User: What surface does the binder cover on this target, an HTH luxR-type domain-containing protein from Haloferacales?

Target: MPKKADVEPSFSEAELEVIRYLIEHPEMSYKEIAEERGVARGTVNNAVARIRDKTRVSFATLLESPHTAEVAKEIEEDDLDELISRLKQARGGN

Starting minibinder: MSEKELKKELKEIFKEIKELAKEIKKTKDEEEKKKLERELDKKLVKFFYKLIEMEDLKEMIKLMKELKELSNEPTELGKYVRNRLKRIFKLEQ

The two are predicted to dock like this:
């Protein structure tokens, strides 16, 4: 098994709970979710930002797999090429 | 591109995915079927690249849920979409 530093980020329990609300209760605002969870709205807003960033990184990694990357090269859309490049750079790495 | 335009484009791609899967099902010519399957793969990949660009997490999750529900439908359409997703992401070959 790879070391902890090499493993992609997973969602925390707090983040998973926010995700469950977003899936099961799409009509609820972030303020309402915070009230239902008994936490500050800023706590939910921070979780949302982390969820979004982790989702982007995770899918960017999957989209860079050899087969998916080959398919992506055939998509003729200039802004998609720039998006792919930005996601690769943001994911960073060695 | 604005978030509103991105959402509209994603919904259009979703419709195209469904139309391609239906067209592939009724296509008998193997070469044409392979071309349509490649187009479907491109639409699925494009969908995810644009989906993860969204700033609105609620909308991102909503659209992911809609695609997941489509792929889990017990119809021929759902089975076909599910199989292409597994192939693209190498979840089960």
């Amino acid at each position: 098994m790879p070391k902890k530093a090499d493993v992609e980020p997973s969602f925390s329990e707090a983040e998973l709970e926010v995700i469950r609300y977003l899936i099961e209760h799409p009509e609820m605002s972030y303020k309402e979710i915070a009230e239902e969870r008994g936490v500050a709205r800023g706590t939910v807003n921070n979780a949302v930002a982390r969820i979004r960033d982790k989702t982007r990184v995770s899918f960017a990694t999957l989209l860079e797999s050899p087969h998916t990357a080959e398919v992506a090269k055939e998509i003729e859309e200039d802004d998609l090429d720039e998006l792919i490049s930005r996601l690769k750079q943001a994911r960073g790495g060695n | 591109m604005s978030e509103k335009e991105l959402k509209k484009e994603l919904k259009e791609i979703f419709k195209e995915i469904k139309e391609l899967a239906k067209e592939i099902k009724k296509t008998k010519d193997e070469e044409e079927k392979k071309k349509l399957e490649r187009e479907l793969d491109k639409k699925l990949v494009k969908f995810f690249y644009k989906l993860i660009e969204m700033e609105d997490l609620k909308e991102m999750i909503k659209l992911m849920k809609e695609l997941k529900e489509l792929s889990n439908e017990p119809t021929e359409l759902g089975k076909y979409v599910r199989n292409r997703l597994k192939r693209i992401f190498k979840l089960e070959q």

Reply: It covers a largely helical face. Binder helices 2 and 3 lie across the target's hydrophobic Leu22, Phe59, Leu63 and Val71, with charged residues around the rim. All structures and binding effects here, however plausible, are computed rather than measured.

User: What does Tyr80→Trp do in binder helix 4? The tyrosine has no steady target contact.

Reply: The variant is predicted to bind much better and becomes the parent sequence. Trp80 packs against target Leu62 and Ser65, and the pose shifts: binder Phe48 gains target Leu62 and binder Leu51 gains target Phe59, while binder Tyr49 loses some packing. The larger ring probably helps reseat the binder.

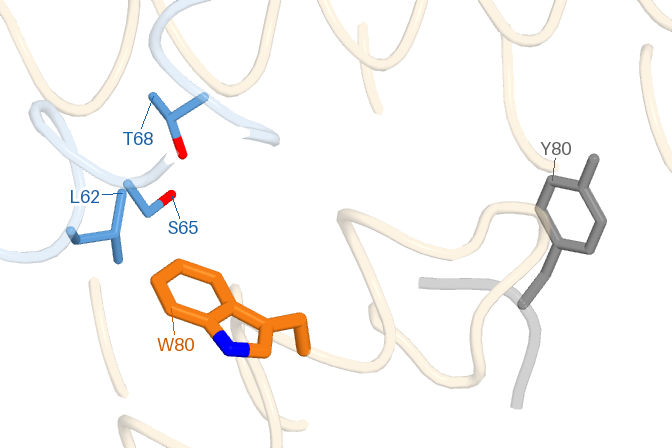
Tyr80→Trp near target Leu62, Ser65 and Thr68, with the old binder laid onto the new pose, old side chain gray, new orange and target residues blue. These views use one predicted model apiece and draw its polar contacts as dashes; only those that persist from model to model count as bonds in the text.

User: What about Leu51→Gly, Trp80→Tyr and Arg87→Lys? Leu51 touches target Phe59, Trp80 touches target Leu62 and Ser65, and Arg87 pairs with target Glu8.

Reply: Predicted binding is much worse, with no reliable pose. Glycine removes a packing side chain and may loosen helix 2, but the swaps share the blame.

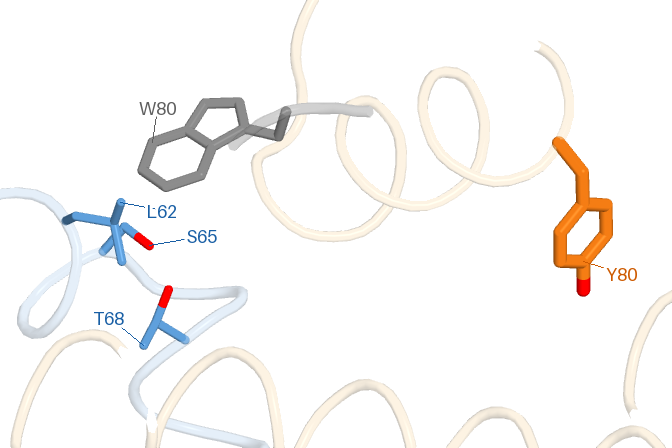
Trp80→Tyr laid onto the earlier pose, near target Leu62, Ser65 and Thr68.

User: And Asp41→Ser with Val45→Phe? Both old residues touch target Val71, and Val45 also meets target Thr68, Ala72 and Ile75.

Reply: This pair is predicted to bind much worse. No convincing complex forms, possibly because phenylalanine overfills the snug space around valine.

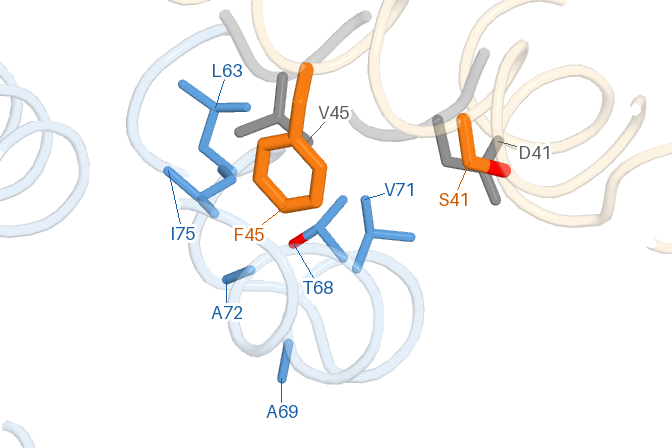
Val45→Phe and Asp41→Ser near target Thr68, Val71, Ala72 and Ile75.

User: Lys46 touches target Ile75 and forms a salt bridge with target Asp79, while Met54's backbone hydrogen-bonds to target Arg56. What of Lys46→Leu with Met54→Asp?

Reply: Much worse binding is predicted, and the binder's placement is uncertain. Leucine cannot keep the salt bridge, though aspartate might also disturb the binder's loop.

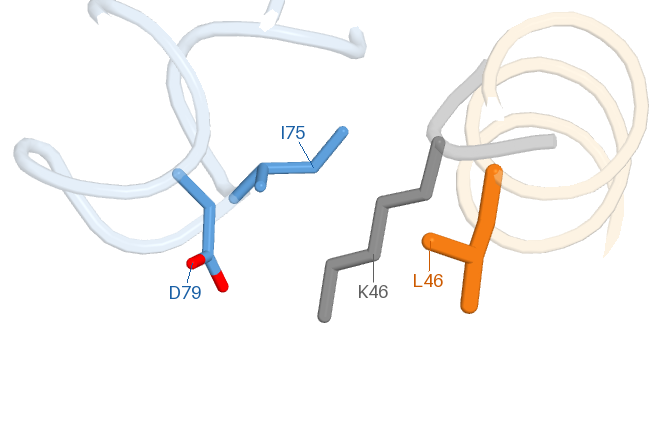
Lys46→Leu near target Ile75 and Asp79.

User: How about Lys58→Phe alone? This helix 3 lysine lies against target Leu22 and Tyr30 and hydrogen-bonds to the backbone of target Pro26 and Met28.

Reply: It is predicted to bind much worse, without a dependable pose. Lysine probably anchors this spot by offering both a greasy stem and a tip that donates hydrogen bonds. Phenylalanine has no such tip.

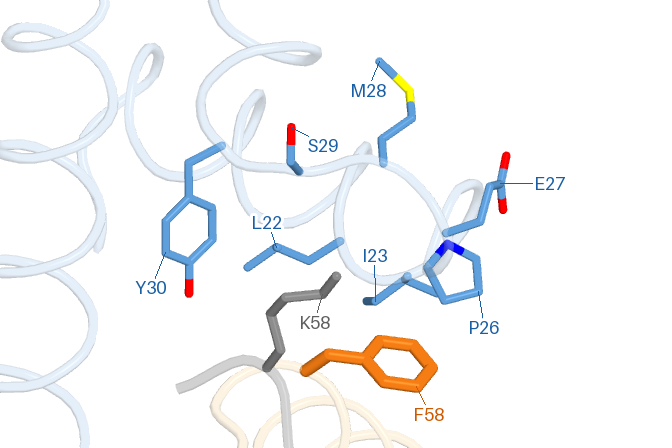
Lys58→Phe near target Leu22, Pro26, Met28 and Tyr30.

User: What about Lys65→His with Phe89→Tyr? Lys65 touches target Ile23 and bonds to its backbone, and Phe89 rests on target Phe11 and Ile19.

Reply: The variant is predicted to bind better and becomes the parent sequence. His65 keeps only the packing, while Tyr89 adds packing and a hydrogen bond with target Thr55. Binder Arg84 also gains bonds to target Glu8 and Ser58. Any of these could contribute.

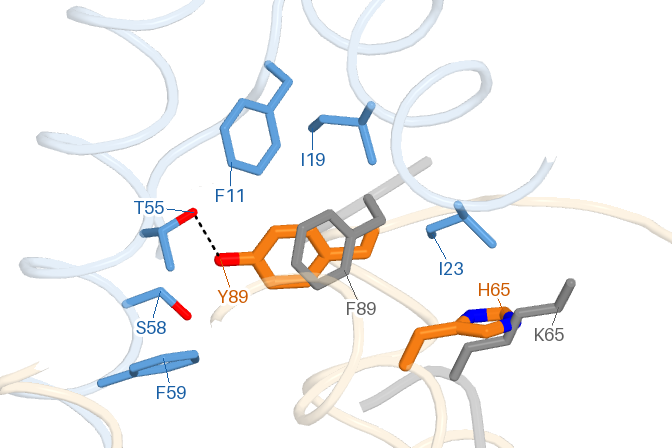
Phe89→Tyr and Lys65→His near target Phe11, Ile19, Ile23 and Thr55.

User: And Leu77→Phe, Tyr89→Phe and Gln93→Asn? Leu77 touches target His67, Tyr89 has the contacts just described, and Gln93 has no lasting ones.

Reply: Better binding is predicted, so all are carried forward. Phe77 extends to target Thr68 and Val71, Phe89 trades the hydrogen bond for packing on target Phe59, and Asn93 stays free. Broader aromatic packing may explain the gain, and the tyrosine hydroxyl looks dispensable.

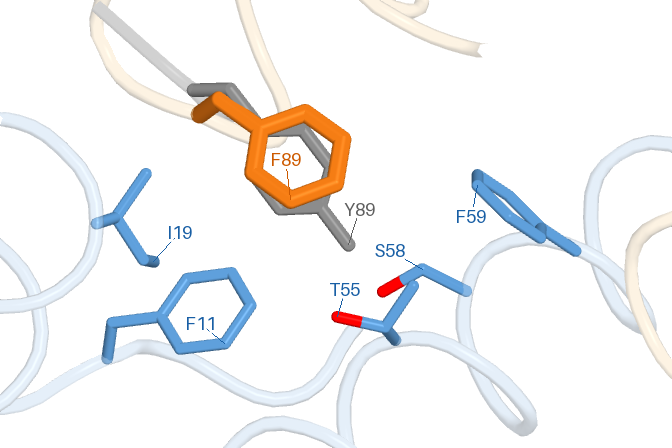
Tyr89→Phe near target Phe11, Ile19, Thr55 and Phe59.

User: What happens with Asp41→Tyr and Lys58→Pro? Asp41 meets target Val71, and Lys58 still holds the target's backbone at Pro26 and Met28.

Reply: They are predicted to bind much worse, leaving no trustworthy pose. Proline forfeits lysine's hydrogen bonds and may bend helix 3, although the tyrosine could hurt too.

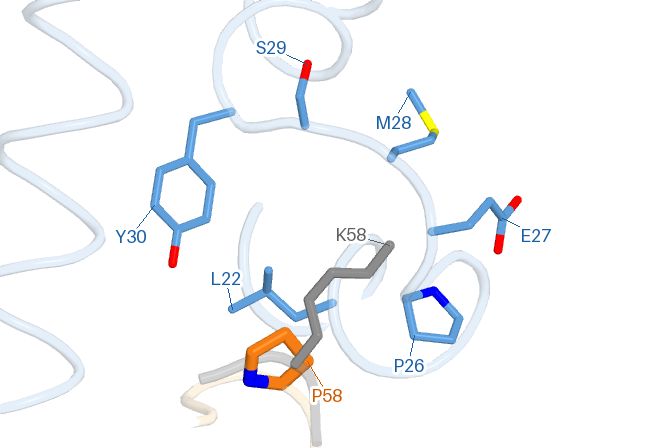
Lys58→Pro near target Leu22, Pro26, Met28 and Tyr30.

User: And Lys68→Tyr with Arg84→Gln? Lys68 has no steady partner, while Arg84 pairs with target Glu8 and touches target Leu62.

Reply: This variant is predicted to bind better and becomes the parent sequence. Tyr68 makes no steady contact and Gln84 only grazes target Leu62. Binder Arg87 takes over target Glu8, and binder Lys46 pairs with target Asp79, but the contacts do not clearly explain the gain.

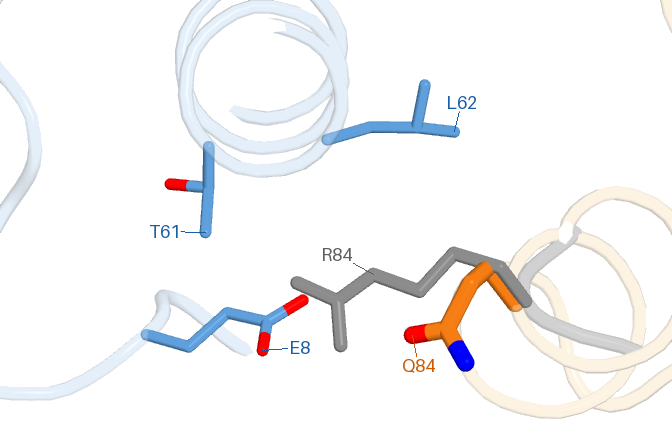
Arg84→Gln near target Glu8, Thr61 and Leu62.

User: What about Phe48→Arg with Leu51→Phe? Both old residues touch target Phe59, and Phe48 also covers target Leu62 and Leu63.

Reply: The prediction is for much worse binding, with no settled pose. Arginine on this hydrophobic patch is the likely cost, though a ring at 51 may also crowd it.

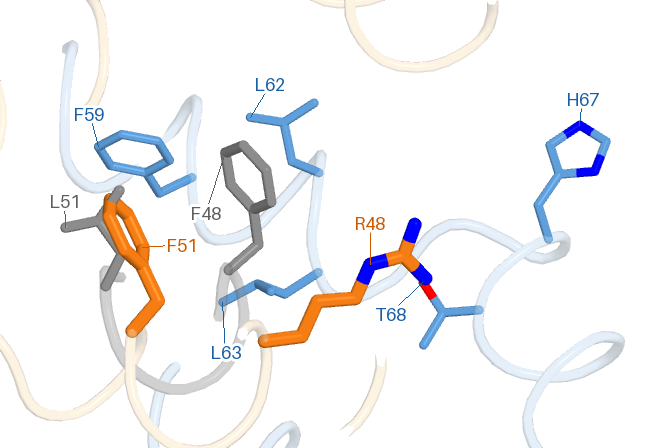
Phe48→Arg and Leu51→Phe near target Phe59, Leu62 and Leu63.

User: Consider Arg38→Thr, Ile52→Leu and Leu57→Phe. On the target, Arg38 pairs with Glu74, Ile52 touches Arg56, Phe59, Ala60 and Leu87, and Leu57 touches Leu22, Val48, Ile51 and Arg52.

Reply: Predicted binding is about the same, so the parent sequence stays. Thr38 loses the salt bridge, Leu52 loses a backbone hydrogen bond but keeps the packing, and Phe57 adds target Thr55. Positions 52 and 57 seem to accept other hydrophobic shapes.

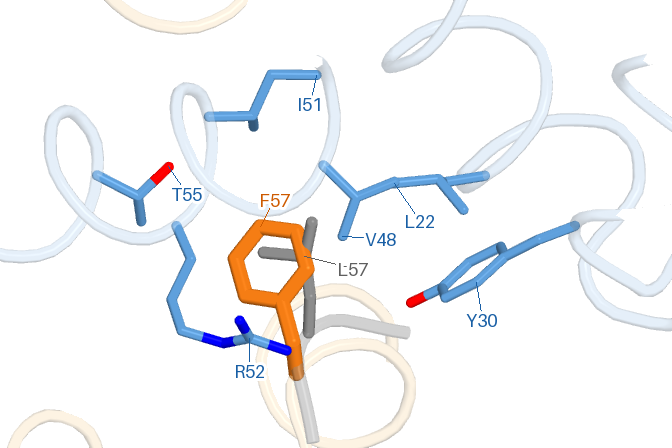
Leu57→Phe near target Leu22, Val48, Ile51, Arg52 and Thr55.

User: And Ile52→Tyr with Arg87→His? Ile52 sits as before, its backbone bonded to target Arg56, and Arg87 pairs with target Glu8.

Reply: They are predicted to bind about equally well and are not kept. Tyr52 leaves target Phe59 for target Ala90 and Arg91, while His87 loses steady contact. The salt bridge may be expendable, or offset by the new packing.

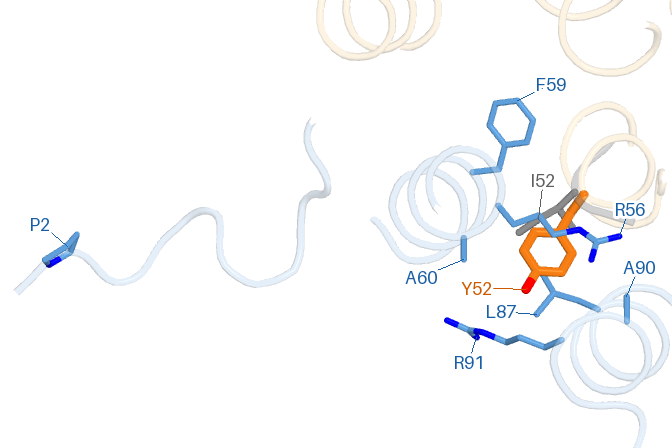
Ile52→Tyr near target Arg56, Phe59, Ala90 and Arg91.

User: What of Glu55→Lys with Leu91→Ala? Glu55 pairs with target Arg56 and bonds through its backbone to target Arg52, and Leu91 just brushes target Ile23.

Reply: The variant is predicted to bind much worse. Lys55 keeps only the backbone bond, Ala91 grazes target Leu16, and binder Ile52 and Glu53 lose their backbone bonds to target Arg56. A positive charge beside these arginines probably unsettles the loop, though the swap is not isolated.

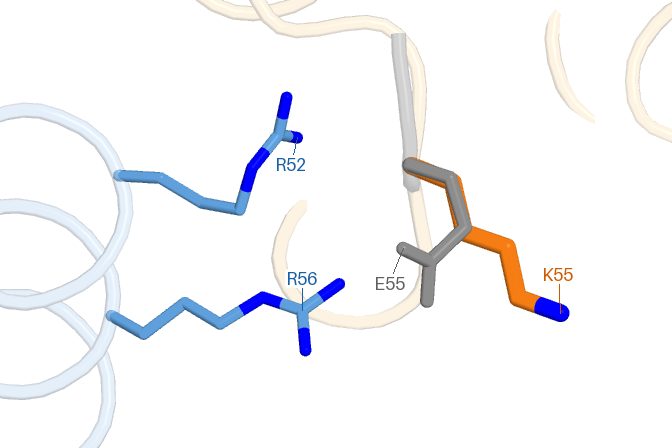
Glu55→Lys near target Arg52 and Arg56.

User: And Glu53→Lys, Thr75→Ser and Trp80→Tyr? On the target, Glu53 touches Arg86 and bonds through its backbone to Arg56, and Trp80 covers Leu62, Ser65 and His67. Thr75 has no steady contact.

Reply: Little change in binding is predicted, and the parent sequence stands. Lys53 keeps the backbone bond and meets target Gln89, while Ser75 stays free. Tyr80 leaves target Leu62 but touches target His67 and hydrogen-bonds to target Ser65. Tryptophan's earlier advantage may therefore depend on the surrounding sequence.

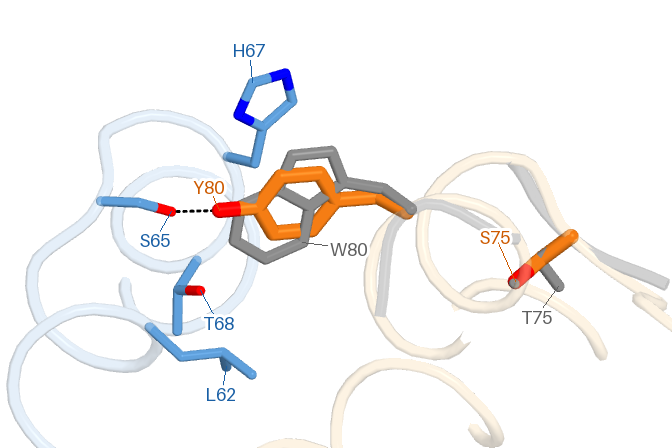
Trp80→Tyr and Thr75→Ser, with target Leu62, Ser65, His67 and Thr68.

User: What does Met64→Arg do? The methionine rests on target Phe59.

Reply: That swap alone is predicted to bind much worse. Arg64 still reaches the ring, but binder Phe89 loses target Thr55 and Phe59. A charge here probably disrupts the hydrophobic cluster.

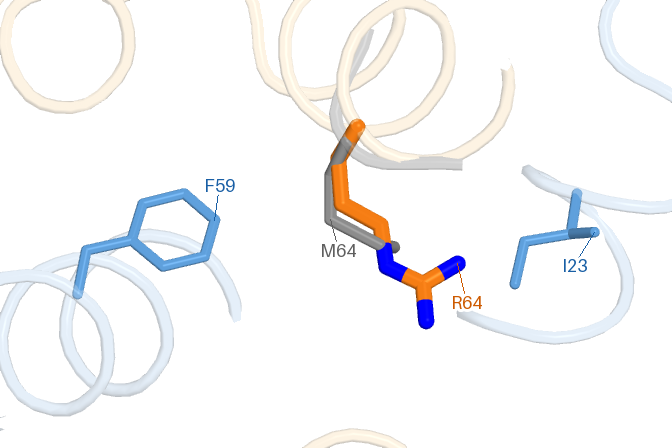
Met64→Arg near target Ile23 and Phe59.

User: How about Phe48→Tyr, Glu55→Gln and Leu57→Glu? On the target, Phe48 covers Phe59, Leu62 and Leu63, Glu55 pairs with Arg56, and Leu57 touches Leu22, Val48, Ile51 and Arg52.

Reply: Together they are predicted to bind worse. Tyr48 loses target Leu62, and Gln55 scarcely reaches the arginines. Glu57 bonds to target Tyr30 and Arg52 but leaves target Leu22 and Ile51. The new polar bonds apparently do not repay the losses.

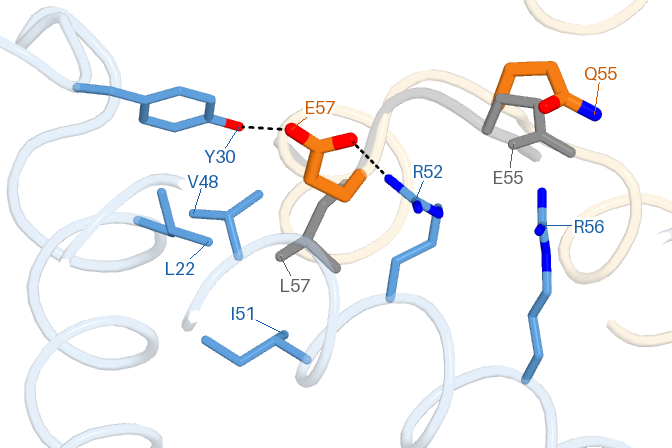
Leu57→Glu and Glu55→Gln near target Leu22, Tyr30, Arg52 and Arg56.

User: And Arg38→Phe, where arginine forms a salt bridge with target Glu74?

Reply: Predicted binding is essentially unchanged, and the swap is not kept. Phe38 still touches the glutamate. As with threonine, losing this rim salt bridge seems to cost little.

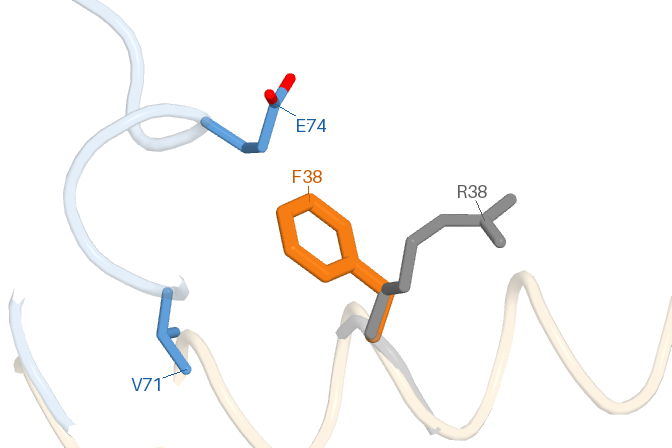
Arg38→Phe near target Val71 and Glu74.

User: Which design comes out best overall?

Reply: The parent sequence carrying Lys65→His, Lys68→Tyr, Leu77→Phe, Tyr80→Trp, Arg84→Gln and Gln93→Asn. It has a confidently modelled interface and is predicted to bind much better than the start.

Final design: MSEKELKKELKEIFKEIKELAKEIKKTKDEEEKKKLERELDKKLVKFFYKLIEMEDLKEMIKLMHELYELSNEPTEFGKWVRNQLKRIFKLEN

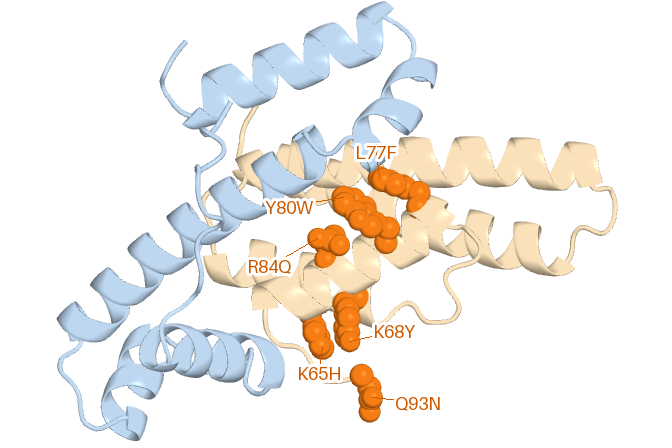
The final complex, with the target pale blue, the binder pale orange and side chains that differ from the start as orange spheres.

User: What does this target want from a binder?

Reply: The predictions favor hydrophobic cover for target Phe59, Leu62 and Leu63, supplied by binder Phe48, Leu51, Met64 and Phe89. They also favor aromatic rings at binder 77 and 80, near target His67, and hydrophobic side chains at binder 52 and 57. Polar anchors appear to matter too: binder Lys58 for the target's backbone at Pro26 and Met28, and probably binder Glu55 for target Arg56. Binder 38, 53 and 87 look more forgiving.

They disfavor arginine at binder 64 and phenylalanine at 58. Judging from combined swaps, it also seems best to avoid charge at 48 or 57, a positive residue at 55, bulk at 45, and proline or glycine in the contacting helices.